Substitutions in a nanobody against a bacterial DNA-binding protein

The target is a bacterial DNA-binding protein, or possibly one domain of it, with this sequence: MADDHAEIEKTFNEAVNMAPAELEKFLDTDDSKRVGWKGEDGDGKGESVGHASGRRIVEIKRTKKADRSDDDYKHMKKVVSYVHRHLAQGGPAKDVEHSDWRYSLMNWGHDPLK

The binder is a 124-residue nanobody, which starts as: QVQLQESGGGLVQAGGSLRLSCTTSGFTDRRSSLSWFRQAPGEEREFVGAIFPSINYTDYADSVKGRFTISRDNAKNTFYLQMNSLKTEDTAVYYCAKKSLERIGGSWYMYSYWGQGTQVTVSS

Here is the predicted structure of the unmutated complex.
């Protein structure tokens, strides 16, 4: 089933619950930079896949709907998939607020505590 | 305390339909998900589908996609698994489970709650 852009936008806006400025601020933190996989570089600078995704999400959120590229929509679908899978997995039983699970989700624009 | 109770299981002919219910006591809030799992004899427990009310999304295993639908009633205490076009391989004990992100004493916890299961048998 091929997704259309309107459905992708709807699910993306539901999954990404952090405002662009809020996400940008989190991306500057040590916790944001520490979490996530760096082995197959997200952008080739030692940055995690999740941190790079967060920066991309900020760019997309600040791009007018009519100006969003096919690559933007591909990334939006990836974000929705990531958020849904990781919410279904769930976080640690204790101290969810300071968990790598929460921080990883936040890099992808979703704070599970909101 | 949260308790989950499944109902609606039974015997049904292949190609038929059945609706399972999961009633939750103590159910609250938008920081939880409800999932359906199933387990056939001698098999591992298998994910069937989940609903994530806070993001208005449902997800399904490939084996049931298009045939099964998860929904929630407006009363907020009951979730359903509508099973259509049933096959003999859908025979299993079906469980509902809830993962709930809860704040207790200023800390955040993830709790998992499980029902007792309900038997679904699909005959050919």
């Amino acid at each position: 089933m091929a997704d259309d852009h309107a459905e992708i936008e709807k699910t993306f806006n539901e999954a990404v619950n952090m405002a662009p400025a809020e996400l940008e601020k989190f991306l500057d933190t040590d916790d944001s930079k520490r979490v996530g996989w760096k082995g197959e570089d997200g952008d080739g600078k030692g940055e995690s896949v999740g941190h790079a995704s967060g920066r991309r999400i900020v760019e997309i959120k600040r791009t007018k709907k009519a100006d969003r590229s096919d690559d933007d929509y591909k990334h939006m679908k990836k974000v929705v998939s990531y958020v849904h899978r990781h919410l279904a997995q769930g976080g640690p039983a204790k101290d969810v607020e300071h968990s790598d699970w929460r921080y990883s989700l936040m890099n992808w624009g979703h704070d599970p505590l909101k | 305390q949260v308790q989950l109770q499944e109902s609606g299981g039974g015997l049904v002919q292949a190609g038929g339909s059945l609706r399972l219910s999961c009633t939750t006591s103590g159910f609250t809030d938008r920081r939880s998900s409800l999932s359906w799992f199933r387990q056939a004899p001698g098999e591992e427990r298998e994910f069937v589908g989940a609903i994530f009310p806070s993001i208005n999304y449902t997800d399904y295993a490939d084996s049931v996609k298009g045939r099964f639908t998860i929904s929630r009633d407006n009363a907020k205490n009951t979730f359903y698994l509508q099973m259509n076009s049933l096959k003999t391989e859908d025979t299993a004990v079906y469980y509902c489970a809830k993962k709930s992100l809860e704040r207790i004493g200023g800390s955040w916890y993830m709790y998992s709650y499980w029902g007792q299961g309900t038997q679904v048998t699909v005959s050919s």

The site comprises a target helix bearing H84, L87 and A88, which meets the starting binder's CDR2, and target loops around G90 to V96 and P112 to L113, which meet CDR3. Numbering is sequential along each chain and follows no antibody scheme. All structures and binding outcomes here are computed predictions, and none comes from an assay.

The first mutant changes L to W at position 101 in CDR3, and by the model's reckoning it binds far more weakly than the starting design. The leucine rests against target V96, P112 and L113, whereas the mutant cannot be placed reliably. Tryptophan is probably too large for this hydrophobic patch.

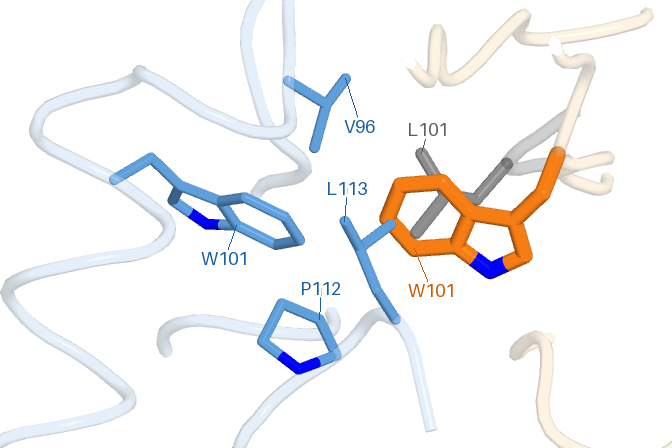
L to W at position 101, with the old side chain gray, the new one orange, and target V96, W101, P112 and L113 blue. In every panel, a dashed line is a polar contact in that particular model; a bond that most other predictions lack is treated as absent in the text.

When N to G at position 56 and D to E at position 59 are modeled together, the complex is stabilized, making this the best design so far. In CDR2, position 56 has no steady target contact before or after, while the longer E59 just reaches target A88. Binder L101 also gains contact with target W101. This mutant alone cannot separate the two substitutions.

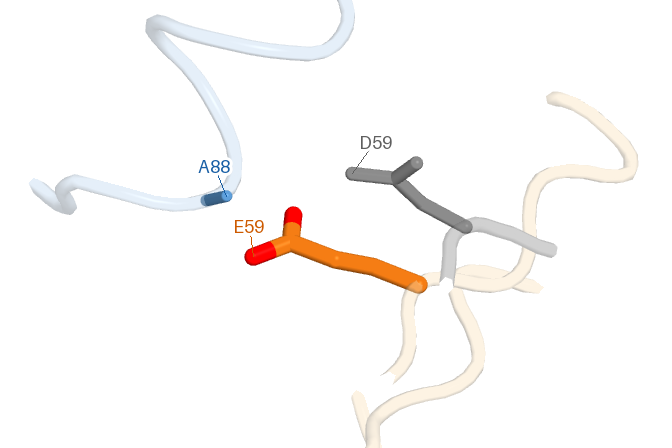
D to E at position 59, beside target A88.

L to F at position 101 produces far weaker predicted binding. Leucine's fit among target V96, W101, P112 and L113 gives way to an uncertain pose, suggesting that even an aromatic ring smaller than tryptophan's is too bulky or rigid here.

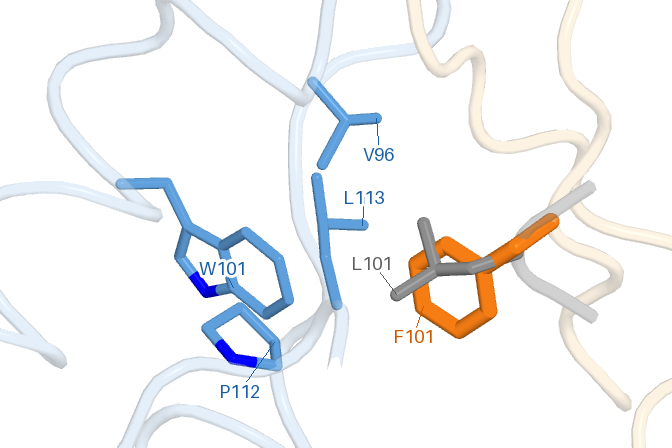
L to F at position 101, with target V96, W101, P112 and L113.

With G to N at position 56, the nanobody seems in the model to bind more strongly, and it becomes the best design so far. The restored asparagine lies against target E14 and hydrogen bonds to it, where glycine has no lasting contact. An amide is a natural donor for a carboxylate. Only E59 now differs from the start, so that substitution is beneficial on its own.

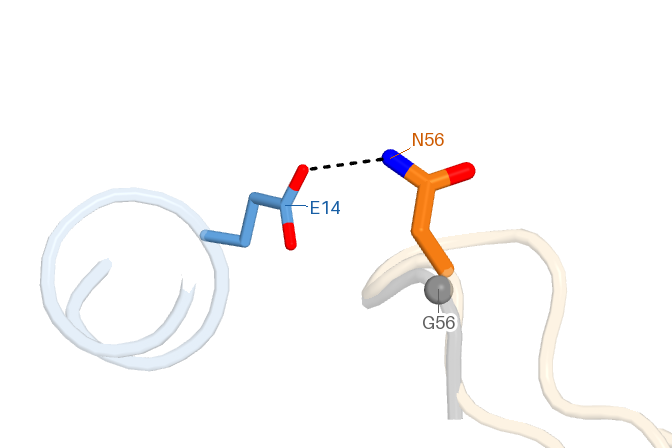
G to N at position 56, beside target E14.

As for M to L at position 110, this CDR3 mutant is predicted to bind far more loosely. The methionine contacts target G90 and W101, and its backbone hydrogen bonds to that of target A93. With leucine no dependable pose emerges, perhaps because a shorter, branched side chain cannot follow methionine's path.

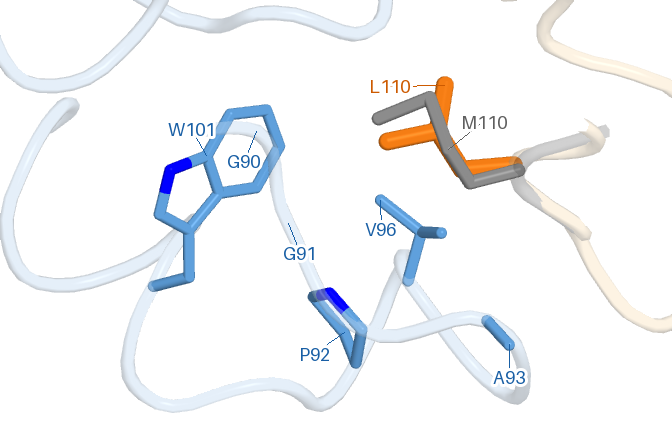
M to L at position 110, with target G90 to A93, V96 and W101.

With E to R at position 102, predicted recognition of the target is far poorer than in the best design so far. Neither residue touches the target steadily, though neighboring binder L101 loses target P112. Reversing the charge may disturb CDR3, but the contacts do not explain so large a drop.

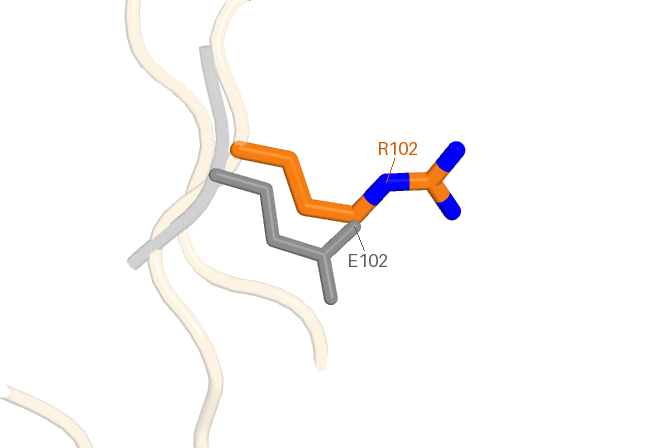
E to R at position 102, with no target residue near enough to draw.

W to K at position 108 makes a far weaker binder, by the model's estimate. This CDR3 tryptophan lies against target V96, E97 and L113, while its backbone pairs with that of target D95 and V96. Lysine might seem suited to the acidic neighbors, yet the mutant has no reliable placement. The broad ring may be what holds the backbones together.

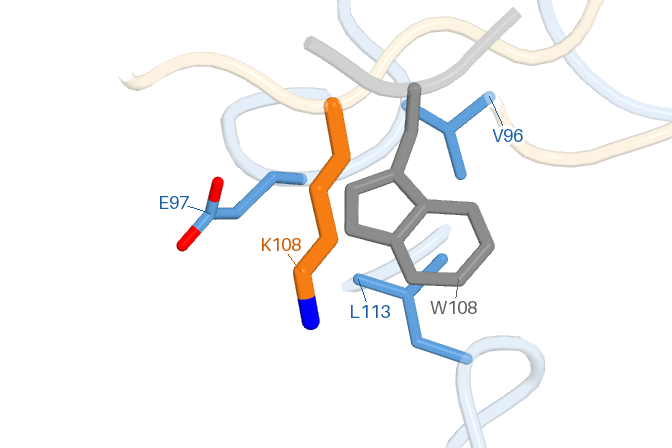
W to K at position 108, with target V96, E97 and L113.

When I to L at position 55 is modeled, the complex is destabilized. Isoleucine in CDR2 sits firmly against target E14 and L87, whereas leucine only grazes these and target A15 and H84. The side chains are the same size, so the position of the branch probably matters.

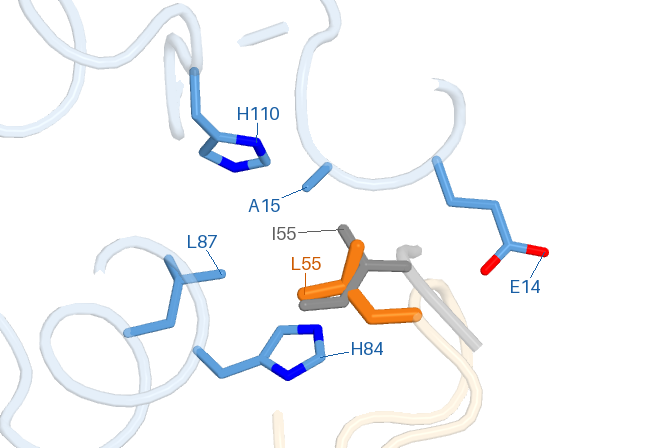
I to L at position 55, with target E14, A15, H84, L87 and H110.

What L to I at position 101 produces is far tighter predicted binding, and this mutant becomes the best design so far. Isoleucine keeps target V96, P112 and L113 and adds target W101, which leucine reaches in only some designs. Branching nearer the backbone seems to fill the patch better without adding bulk.

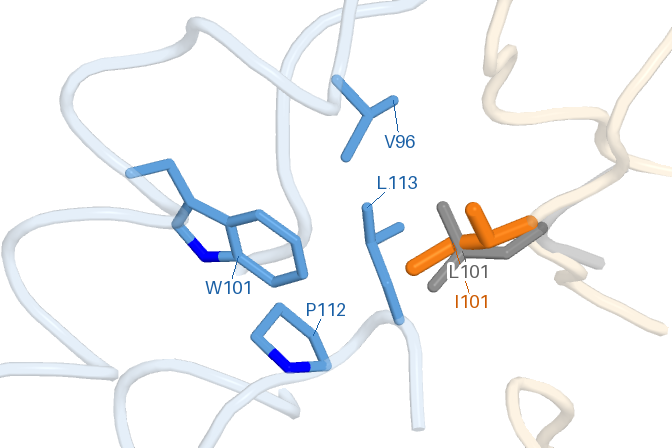
L to I at position 101, with target V96, W101, P112 and L113.

The mutant combining S to K at position 54 with W to M at position 108 appears in the model to bind far less strongly. Where serine brushes target E14, lysine hydrogen bonds to the backbone of target K114. Methionine still touches target E97 and L113, but its backbone bonding moves from target D95 and V96 to E97. Binder E59, Y109 and M110 gain contacts, while binder R31 loses target L113 and binder I101 loses target V96. The shifted pairing may be the cost, though neither substitution is tested alone.

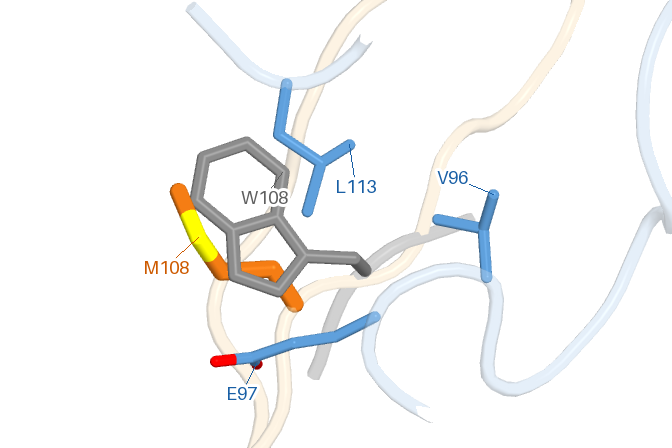
W to M at position 108, with target V96, E97 and L113.

For Y to A at position 109, predicted binding is about the same as in the best design so far, which keeps its tyrosine. The ring leans on target K94, while alanine only skims target A93, K94 and V96, and binder M110 loses target W101. The ring apparently contributes little despite being at the interface.

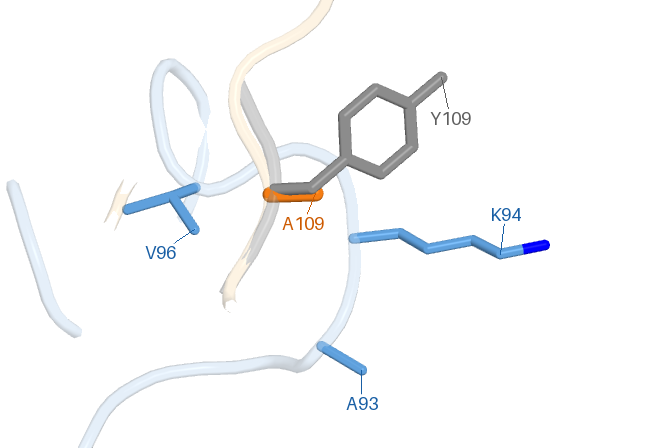
Y to A at position 109, with target A93, K94 and V96.

In the mutant with N to L at position 56 and M to F at position 110, computed recognition is far poorer. Leucine still touches target E14 but loses the hydrogen bond. Phenylalanine retains methionine's contacts with target G90, G91, A93 and W101, and binder R31 and W108 gain target P112 and V96, respectively. A nonpolar group against a carboxylate, a crowded ring, or both could be responsible.

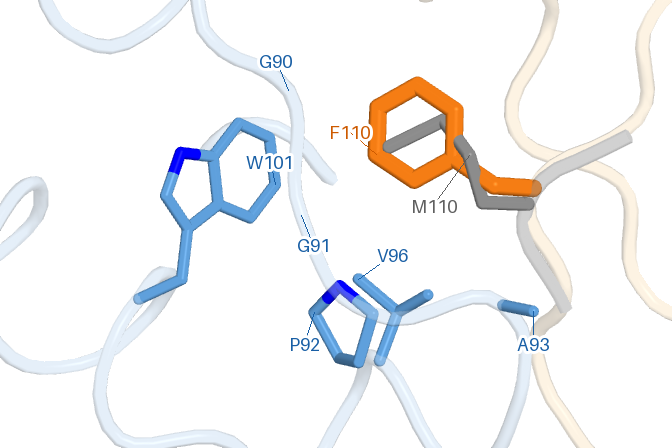
M to F at position 110, with target G90 to A93, V96 and W101.

F to I at position 52 gives what the model reckons a weaker binder. The CDR2 phenylalanine spans target L87 and A88, but isoleucine reaches only L87, so it probably covers too little of the helix.

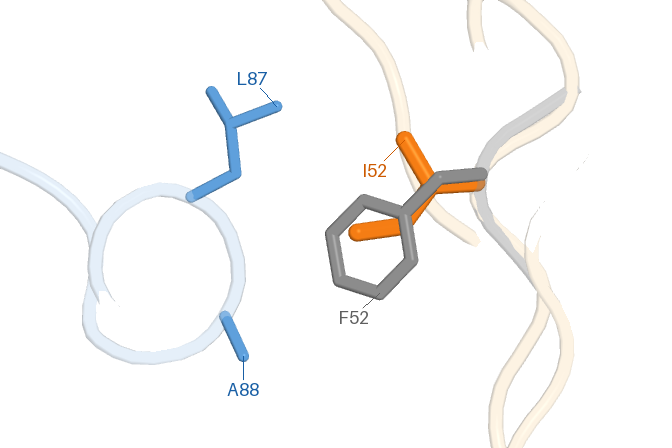
F to I at position 52, beside target L87 and A88.

Modeling I to M at position 101 with Y to V at position 109 greatly destabilizes the complex. No trustworthy pose remains to compare with isoleucine's fit in the hydrophobic patch or tyrosine's contact with target K94. Since position 109 tolerates alanine, suspicion falls on the methionine, although valine may do its own harm.

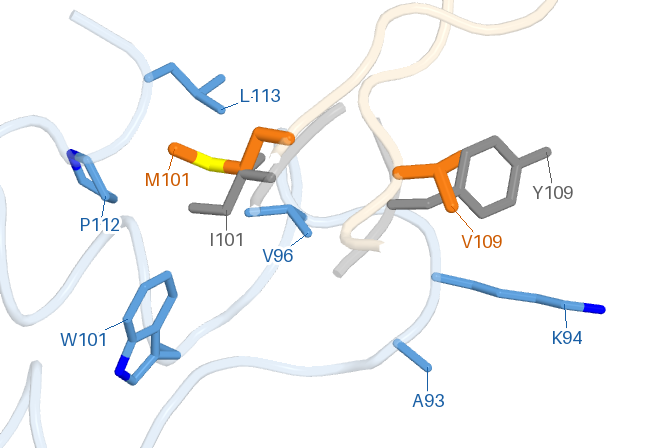
I to M at position 101 and Y to V at position 109, with target A93, K94, V96, W101, P112 and L113.

R to D at position 30 in CDR1 yields weaker predicted binding. Arginine lies along target K114, whereas aspartate makes no steady contact despite its complementary charge. Binder R31 also loses its hydrogen bond to the backbone of target L113. Reach seems to count for more than charge pairing here.

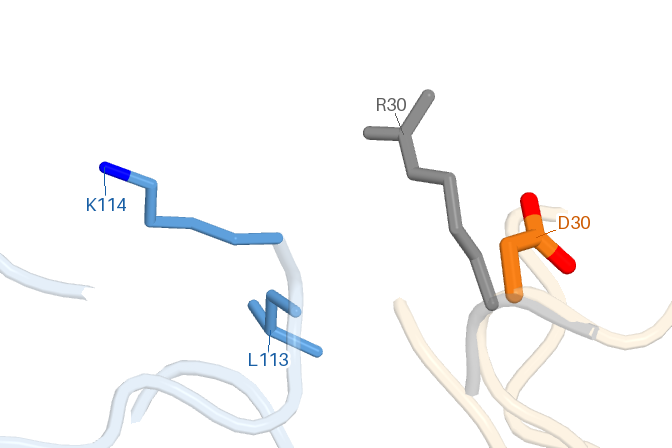
R to D at position 30, beside target L113 and K114.

With I to G at position 55, the modeled nanobody seems to bind less strongly. Isoleucine's contacts with target E14 and L87 vanish and the pose shifts. Binder F52 moves from target L87 to H84, and binder R31 lets go of target L113. Binder F47 now meets target A88 and binder S54 hydrogen bonds to target E14, apparently without making up for the missing side chain.

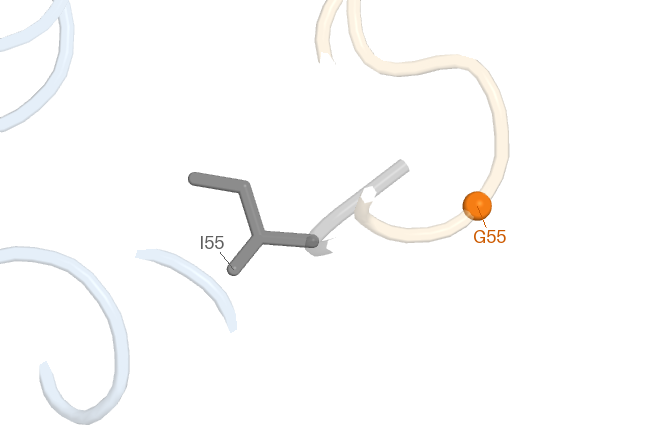
I to G at position 55, with the old binder laid onto the new pose and no target residue near enough to draw.

As for F to L at position 52, the mutant is expected to bind more loosely. Like isoleucine, leucine keeps target L87 and loses A88, which again suggests that an aliphatic side chain lacks the ring's span.

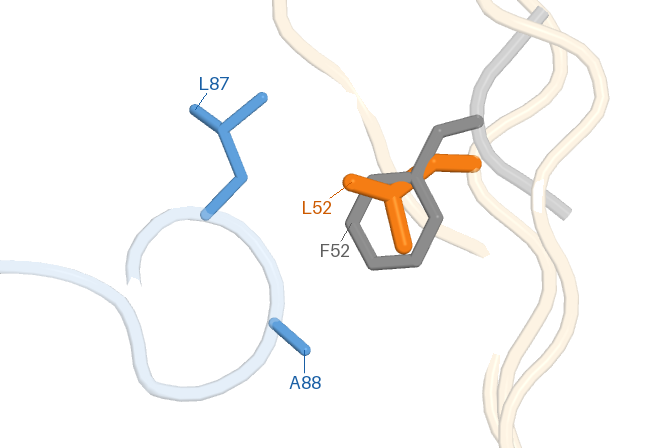
F to L at position 52, beside target L87 and A88.

With R to F at position 31 and F to Y at position 52, predicted recognition is poorer. F31 settles against target L87 and P112, giving up arginine's contact with target L113 and the hydrogen bond to its backbone. Y52 keeps target L87 and A88. The lost bond is a plausible cause, but the added hydroxyl cannot be excluded.

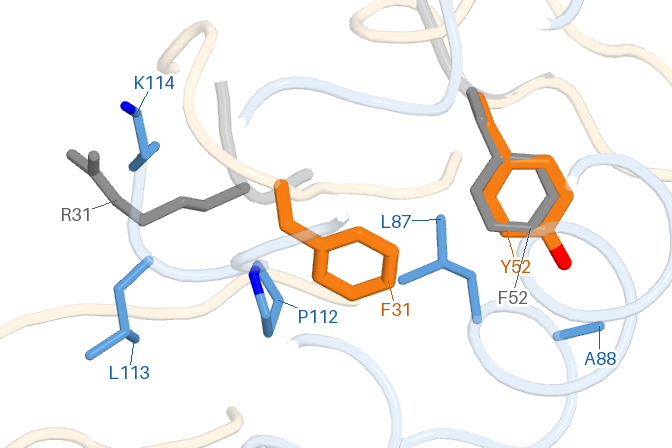
R to F at position 31 and F to Y at position 52, with target L87, A88, P112, L113 and K114.

W to N at position 108 gives a far weaker binder in the model's judgment. Tryptophan's backbone bonds to target D95 and V96 and its contacts with target E97 and L113 give way to an unresolved pose. Asparagine has the same backbone groups, so the loss of the large ring is the likely cause.

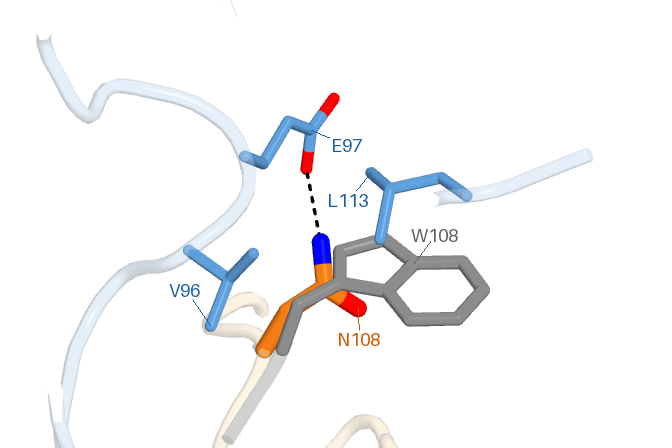
W to N at position 108, with target V96, E97 and L113.

The best design overall carries D to E at position 59 and L to I at position 101, has a confidently modeled interface, and is predicted to bind far better than the start: QVQLQESGGGLVQAGGSLRLSCTTSGFTDRRSSLSWFRQAPGEEREFVGAIFPSINYTEYADSVKGRFTISRDNAKNTFYLQMNSLKTEDTAVYYCAKKSIERIGGSWYMYSYWGQGTQVTVSS

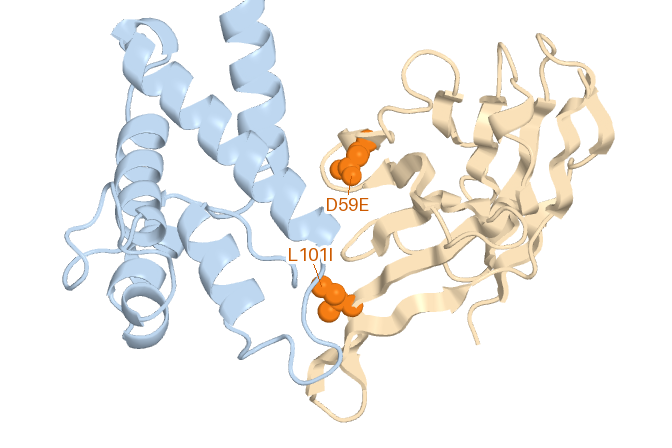
The final complex, with the target pale blue, the binder pale orange, and the side chains that differ from the start as orange spheres.

The predictions favor a closely fitted CDR3 above all. They prefer a compact, beta-branched isoleucine at position 101 against target V96, W101, P112 and L113, tryptophan at 108 where the backbone pairs with target D95 and V96, and a flexible methionine at 110 beside target G90 to A93. Position 109 tolerates alanine. In CDR2 they favor the ring of F52 over target L87 and A88, the branched I55 against target E14 and L87, the amide of N56 bonded to target E14, and glutamate over aspartate at 59. Binder Y57 touches target H84 but is untested. In CDR1 they favor the long R30 and R31 beside target K114 and L113, though R31 is changed only as part of a pair.

The predictions argue against aromatic residues at binder position 101, smaller side chains at 52 or 108, glycine at 55, and charge reversal at 30 or 102. Even leucine is a poor stand-in at 55 and 110, so side-chain shape appears to matter to this target beyond hydrophobicity alone.